Designing a minibinder against a Myxococcaceae ester cyclase

The starting design is a 67-residue minibinder that lays its first two helices, and the loop between them, against an ester cyclase from Myxococcaceae. Every structure and binding outcome described here is computed, and none is measured.

Target sequence: MATDSKAHARRFYAVLEEAIHTGNVALLDDVTRVDVIDHNPDPDMKPGREGIKEAFGGLRAALPDARFVIEDIVAEGDRVACRVTTRATHRGPFMGFAPTGRAISYTVIDILRFSEDGKLIERWGLVDEATLRKQLSARP

Starting binder sequence: DEEEKERELELFLEGIDNFAENKDNLSKRDKKAWYDFFKEAFEILKKYYPDELIKELEKLVEYLFNQ

Modelled complex:
Amino acid sequence: MATDSKAHARRFYAVLEEAIHTGNVALLDDVTRVDVIDHNPDPDMKPGREGIKEAFGGLRAALPDARFVIEDIVAEGDRVACRVTTRATHRGPFMGFAPTGRAISYTVIDILRFSEDGKLIERWGLVDEATLRKQLSARP
Amino acid sequence: DEEEKERELELFLEGIDNFAENKDNLSKRDKKAWYDFFKEAFEILKKYYPDELIKELEKLVEYLFNQ
Repeated sequence: MATDSKAHARRFYAVLEEAIHTGNVALLDDVTRVDVIDHNPDPDMKPGREGIKEAFGGLRAALPDARFVIEDIVAEGDRVACRVTTRATHRGPFMGFAPTGRAISYTVIDILRFSEDGKLIERWGLVDEATLRKQLSARP
Repeated sequence: DEEEKERELELFLEGIDNFAENKDNLSKRDKKAWYDFFKEAFEILKKYYPDELIKELEKLVEYLFNQ
């Protein structure tokens, strides 16, 4: 159970990264359930997989080279907590900041639940916004 | 100043490509953020480039948002 949850999480981030780099958002169908619940949605985010796809469309548009590095992964039962560093080049409007063309690196903490067949069914997530905003507002 | 001029145009044109590739997968909120970015970018580019170029770029942006 815990080992399965960790494997599902690693696959999720790998598929997510591939979807961003290739532009093939349909890859998310392989790793998210239609009715997935995001407890920390962006404002006005649509529910379910449709909202997840729109959120990642926005991420690809702003951070097309994003990479997700899992720094820590801890699981208990069907829940897995992931500390993930996102590394990218800031190429579109992001968090209210115009693109800077510079490299950024920031932390996300996710708690994820997966179905037995490896589809995301529930998410809690937080971004280290203070650190990210400092990078987005920094002068060259 | 010449480096800033070229860098700003490059960021704008890369933004056009990124938006065009992804616009069908963007939320309304994200589309508005991109529109606001392009509007702000025109104000910066006007400092460095002739009006004729700016008008052409404005038409391109309007075209992309009206599709």

On the binder's first helix, L11 rests against target T100, and E14 and E21 form salt bridges with target R91 and R60, respectively. Binder N22 hydrogen-bonds to target R60 and leans on it and on A61. In the binder's loop, L26 covers target G57. On the second helix, R29 meets target P43, W34 lies across target A61, G92 and P93, and F37 sits against target P93 and P99.

Each mutant is built from, and compared with, the best design so far, called the template. All substitutions are in the binder.

1. What does L11V+S27Y+A33L do to binding? Predicted binding is severely impaired, and the mutant finds no reliable placement on the target. In the template, L11 rests on target T100, while S27 and A33 only graze target E54 and P93. Shortening the leucine may remove support, or the larger side chains may crowd the surface, but the effects cannot be separated. The starting design remains the template.

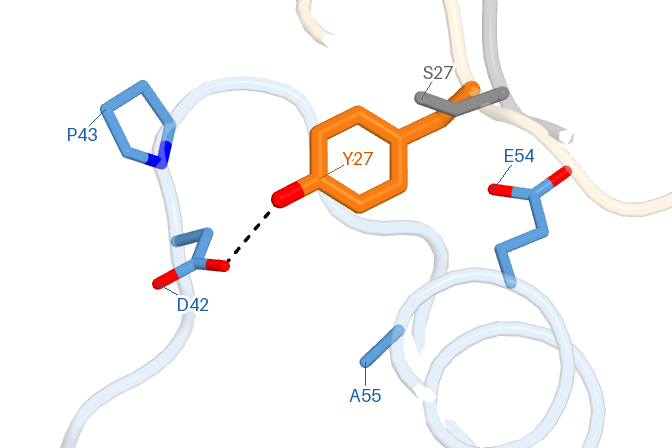
S27Y near target D42, P43, E54 and A55, with the old side chain in gray, the new one in orange and target residues in blue. Dashes in these pictures mark polar contacts in a single prediction; some don't hold up in repeat predictions, and the text doesn't count them.

2. Is N18S+S27N+D30E a favourable change? No, it is predicted to be unfavourable and is not kept. N18 only brushes target A61, P64 and R91, whereas serine hydrogen-bonds to the A61 backbone. Binder positions 27 and 30 stay at the fringe, near target E54. The contacts do not explain the loss, but a new hydrogen bond clearly does not guarantee a gain.

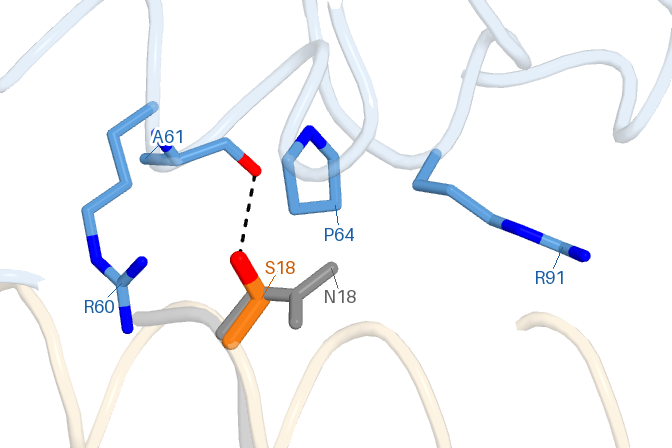
N18S beside target R60, A61, P64 and R91.

3. Is E14R+N18D+L26D better than the template, worse, or the same? It is predicted to be far worse, with no dependable pose, and is dropped. E14R puts a positive charge where glutamate pairs with target R91. L26D swaps the nonpolar cover over target G57 for an acid, and N18D adds another acid near R91. Any of these could contribute.

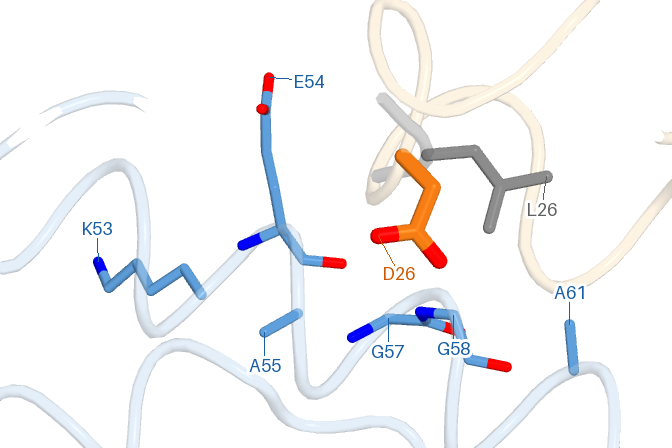
L26D near target E54, G57, G58 and A61, with the mutant laid onto the template's pose.

4. Is N18D on its own bad news for binding? Yes, predicted binding suffers badly, so the template stays. Where asparagine makes only light contact, aspartate forms a salt bridge with target R91. That looks attractive, but binder E14 already pairs with this arginine. A second acid may repel the first, or pay too much to shed its water beside nonpolar target A61 and P64.

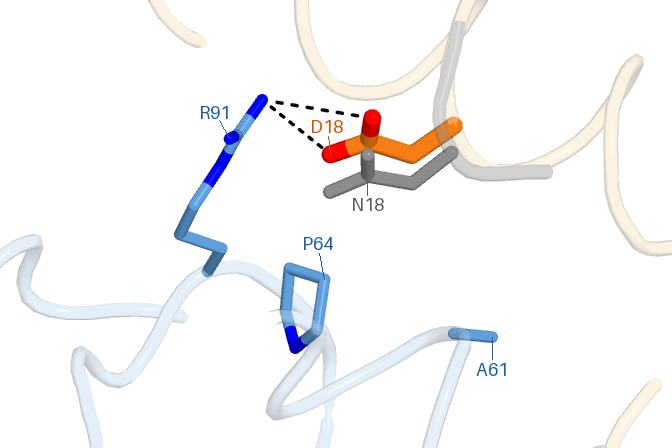
N18D among target A61, P64 and R91.

5. Does G15Q+S27K+A33T at least match the template? No, it is predicted to fall far short and is discarded. All three positions go from glancing to firm contact: Q15 hydrogen-bonds to the target R91 backbone and meets P99, K27 forms a salt bridge with target D42, and T33 lies against target P93 and F94. However, binder E14 loses its salt bridge to target R91, and binder N22 and W34 stop pressing on target R60 and G92. The new contacts may come at the expense of more valuable ones.

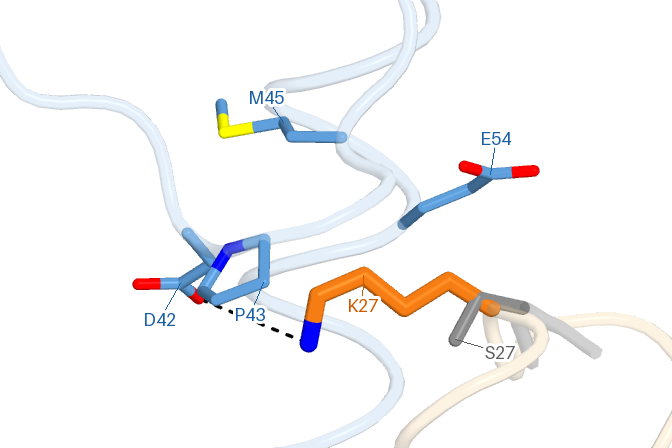
S27K near target D42, P43, M45 and E54.

6. Would a colleague be right to expect weaker binding from N22Y+N25D+D30K? Yes, it is computed to be much weaker, with no settled position on the target, and is not kept. Tyrosine may be too bulky for the place where N22 hydrogen-bonds to target R60 and touches A61. The other substitutions alter charge near target E54, so tyrosine cannot take all the blame.

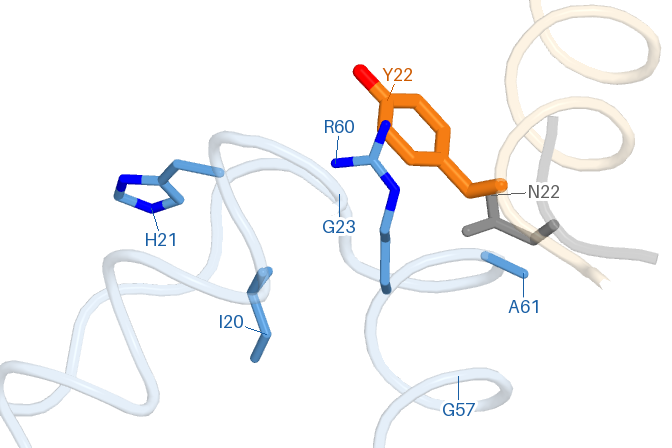
N22Y near target H21, G57, R60 and A61, with the mutant laid onto the template's pose.

7. How does N22Q+W34Q+F37V affect binding? Predicted binding is greatly impaired, no convincing complex emerges, and the template stands. W34 and F37 both lie against target P93, and aromatic faces suit proline rings well. Glutamine and valine give up those faces, while N22Q lengthens the partner of target R60. Losing the rings is a plausible cause, though it is not isolated.

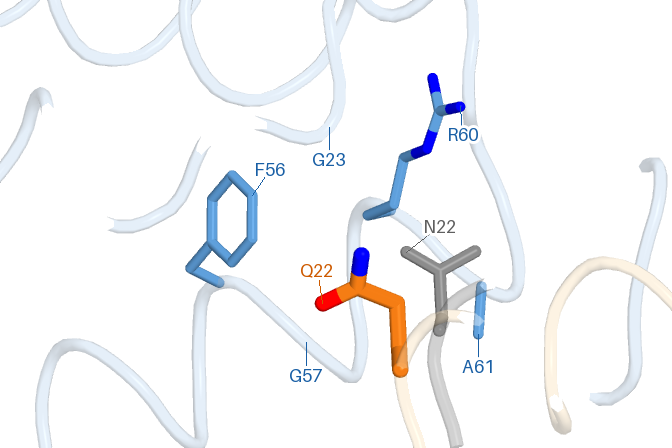
N22Q near target F56, G57, R60 and A61.

8. Does L11I+W34F+L60I favour binding? No, the prediction is unfavourable, and the mutant is set aside. Binder position 11 shifts from target T100 to P99. F34 keeps target A61 and P93 but loses G92, and binder position 60 stays off the interface. Binder N18 gains hydrogen bonds to the backbone of target A61 and R91, yet these do not compensate. The smaller ring may contribute to the loss.

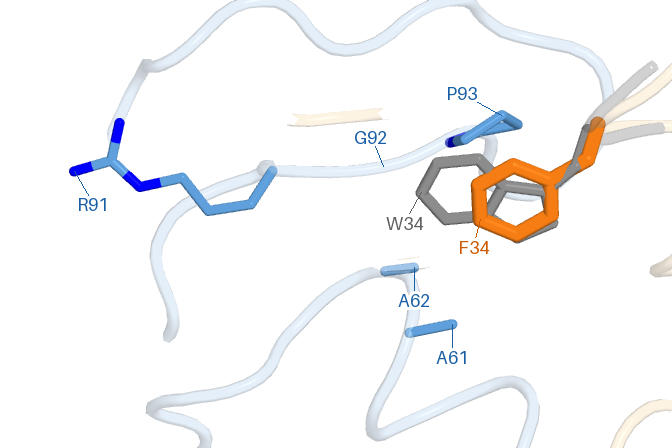
W34F beside target A61, G92 and P93.

9. Does N25V+L26T+W34I bind better, worse or about the same? Far worse, by prediction, and with no trustworthy pose, so it is dropped. N25 is only loosely engaged, but L26 covers target G57 and W34 spans target A61, G92 and P93. The replacements are all branched close to the backbone, and those at 26 and 34 are smaller, so they may fail to reach these surfaces.

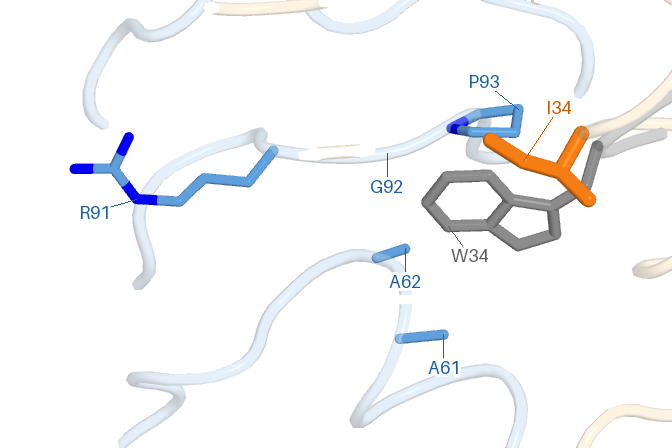
W34I near target A61, G92 and P93, with the mutant laid onto the template's pose.

10. Does N18L spell trouble for binding? No, it is good news: predicted binding rises. Leucine settles against target P64 and R91, which asparagine only skims. Arginine has a hydrocarbon stem beneath its charged tip, and with the proline this offers a nonpolar surface. That would explain why leucine helps where the similarly shaped aspartate hurts. This mutant becomes the template.

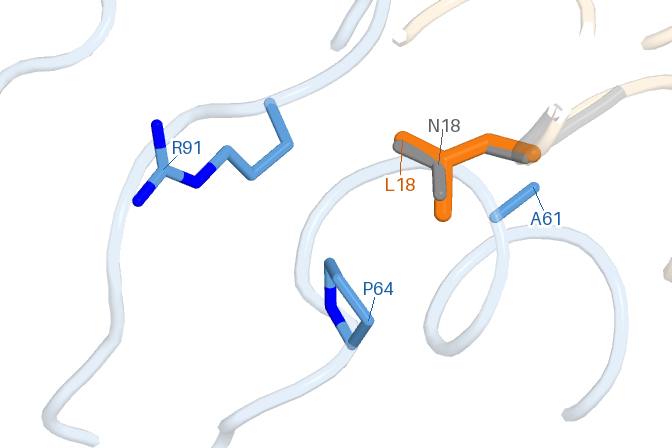
N18L among target A61, P64 and R91.

11. Is R29K+W34Y+F37W at least as good as the new template? Yes, it roughly matches it in predicted binding, but does not replace it. K29 loses arginine's contact with target P43. Y34 gives up target G92 but keeps A61 and P93 and hydrogen-bonds to the A61 backbone, while W37 adds target A98 to P93 and P99. Gains and losses may cancel, with both aromatic positions still filled by rings.

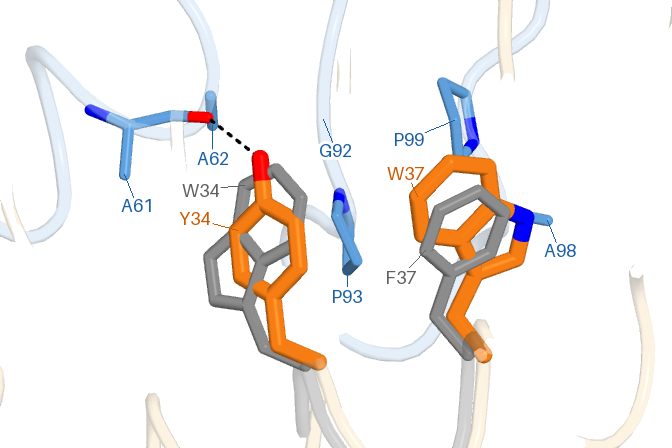
W34Y and F37W beside target A61, G92, P93, A98 and P99.

12. Is it true that N25D+D30E+A33G binds more poorly than the template? Yes, far more poorly in the prediction, and it is discarded. D25 gains a salt bridge with target R60, while E30 and G33 remain marginal contacts. Binder E21 already pairs with that arginine, so acids may again be crowding one another. Glycine could also loosen the binder's second helix.

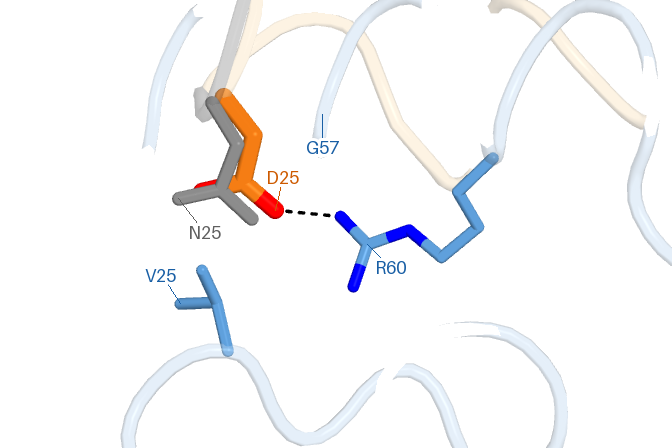
N25D near target V25, G57 and R60.

13. What is the binding outcome of L26R? Predicted binding is sharply impaired, the mutant has no well-defined pose, and the template holds. Target G57 has no side chain, so it leaves a shallow patch of helix for leucine to cover. A long, charged arginine probably suits that patch poorly. The mutants carrying aspartate or threonine here also lose heavily, though those have other substitutions.

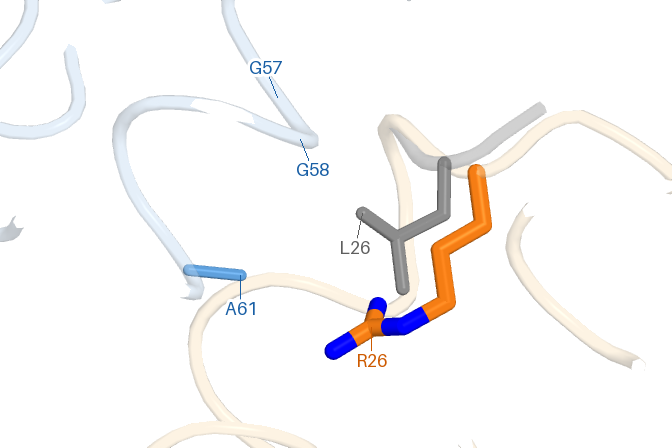
L26R near target G57, G58 and A61, with the mutant laid onto the template's pose.

14. Would L18F be a favourable change? No, it is predicted to be strongly unfavourable, with no reliable placement, so leucine stays. Phenylalanine is also nonpolar, but its ring is larger and more rigid. The space beside target P64 and R91 seems to select for size and shape as well as for a greasy side chain.

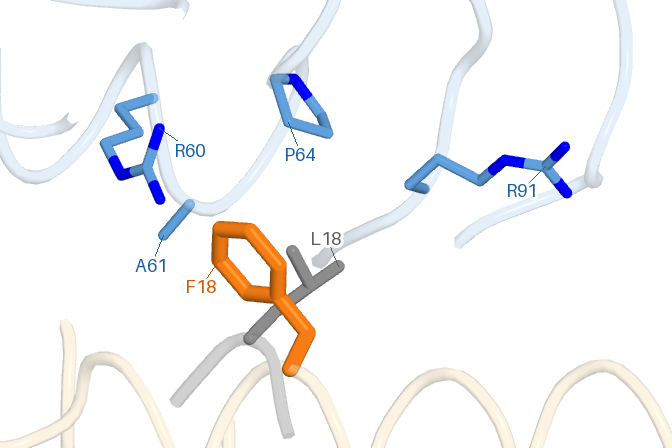
L18F near target R60, A61, P64 and R91.

15. Is D1N+A33M+L60I better, worse or no different? Better, according to the prediction. Alanine only grazes target P93, whereas methionine stretches along the target loop formed by P93, F94, M95 and G96. A flexible nonpolar chain suits this largely hydrophobic stretch. Binder positions 1 and 60 make no lasting target contact, so A33M is the likeliest cause, although it is not tested alone. All three substitutions enter the template.

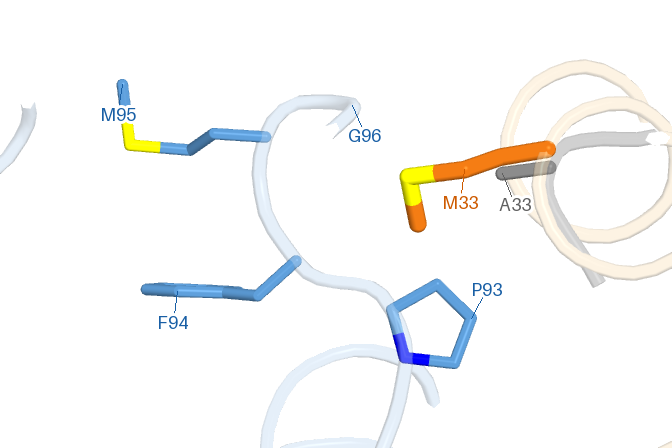
A33M along target P93, F94, M95 and G96.

16. Is N25Y bad news for binding? No, the predicted effect is neutral. Asparagine hovers near target V25, K53, E54, G57 and G58, while tyrosine makes firm contact with target V25. There appears to be room for a ring, but the contact alone brings no clear benefit, and the template is unchanged.

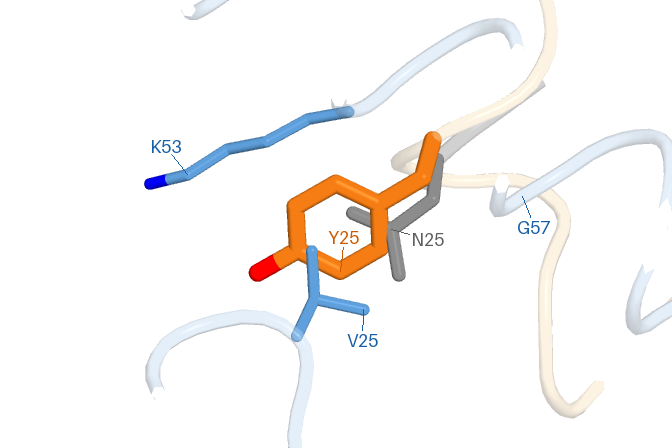
N25Y near target V25, K53 and G57.

17. Does I54V meet the standard set by the template? Yes, its predicted binding is about equal. This position lies in the binder's third helix, and neither side chain makes steady contact with the target. Trimming a methyl group there would be expected to matter little, and the template keeps its isoleucine.

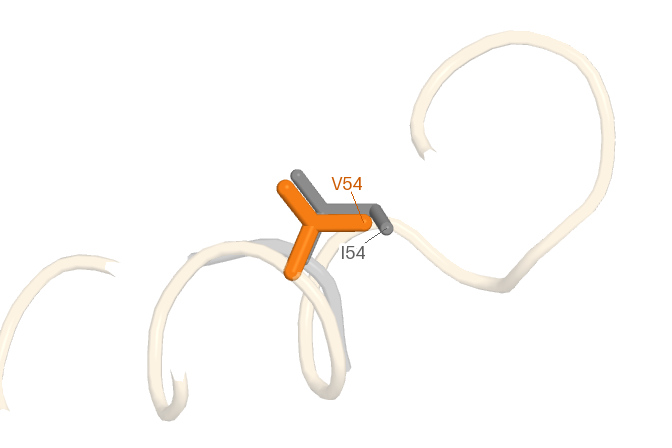
I54V, with no target residue close enough to be drawn.

18. A colleague expects E8D+N25Y+R29Y to bind more poorly than the template; is that so? No, it is predicted to bind more strongly. Y25 again meets target V25, and Y29 lies against target P43 and D44, where arginine engages only P43. Binder position 8 stays out of contact, and binder R7 loses a hydrogen bond to the target T100 backbone. Since N25Y alone is neutral, the ring at 29 against the proline is a plausible source of the gain, though E8D or the combination may matter. All three join the template.

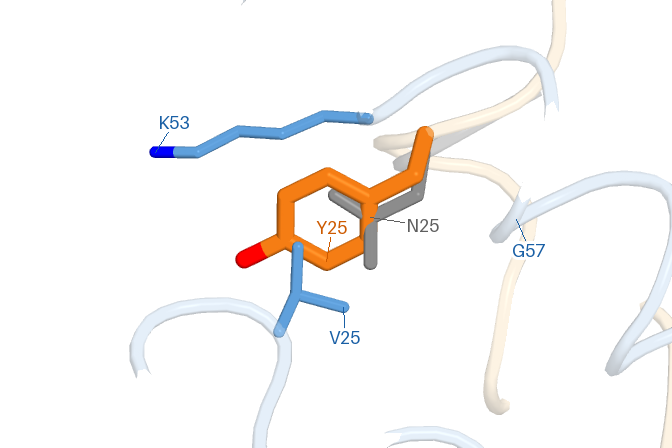
N25Y beside target V25, K53 and G57.

19. What does E14D+N22T+D30N do to binding? Predicted binding is impaired, and the template is retained. D14 keeps the salt bridge with target R91 but loses glutamate's close fit against it. T22 still touches target R60 and A61 but lacks the hydrogen bond. N30 stays peripheral, and binder Y25 gains contact with target F56. The weakened hold on both arginines may explain the decline.

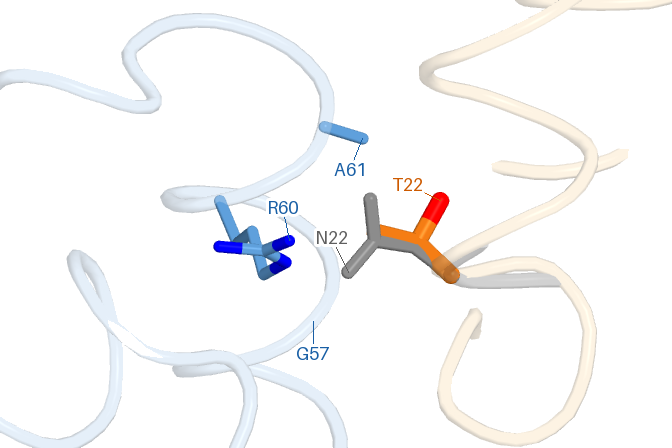
N22T near target G57, R60 and A61.

The best design overall is mutant 18, which carries D1N+E8D+N18L+N25Y+R29Y+A33M+L60I relative to the start. Its predicted binding is far better than the starting design's, and its interface is modelled with confidence.

Final binder sequence: NEEEKERDLELFLEGIDLFAENKDYLSKYDKKMWYDFFKEAFEILKKYYPDELIKELEKIVEYLFNQ

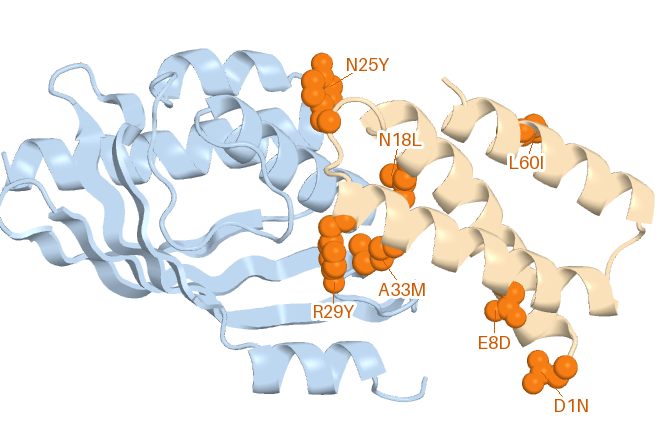
The whole final complex, with the target in pale blue, the binder in pale orange and side chains that differ from the start as orange spheres.

What does this target want from a binder? The predictions favour broad nonpolar coverage of its proline-rich surface. Binder position 18 does best with leucine against target P64 and R91, the only gain traced to a single substitution. Large aromatics at 34 and 37 cover target P93 and its neighbours, methionine at 33 follows the target loop from P93 to G96, and tyrosine at 29 meets target P43 and D44. Leucine is worth keeping at 26, by target G57, and probably at 11, which ends up against target P99. Tyrosine at 25 is accommodated beside target V25.

Around this core, the predictions favour keeping binder E14 paired with target R91, and binder E21 and N22 with target R60. They disfavour aspartate or phenylalanine at 18 and arginine at 26. Less certainly, because the evidence comes from combined substitutions, they also disfavour a second acid beside target R60, replacing N22, and losing the rings at 34 and 37. A new salt bridge or hydrogen bond is a poor guide by itself, since the predicted gains here all accompany a closer nonpolar fit.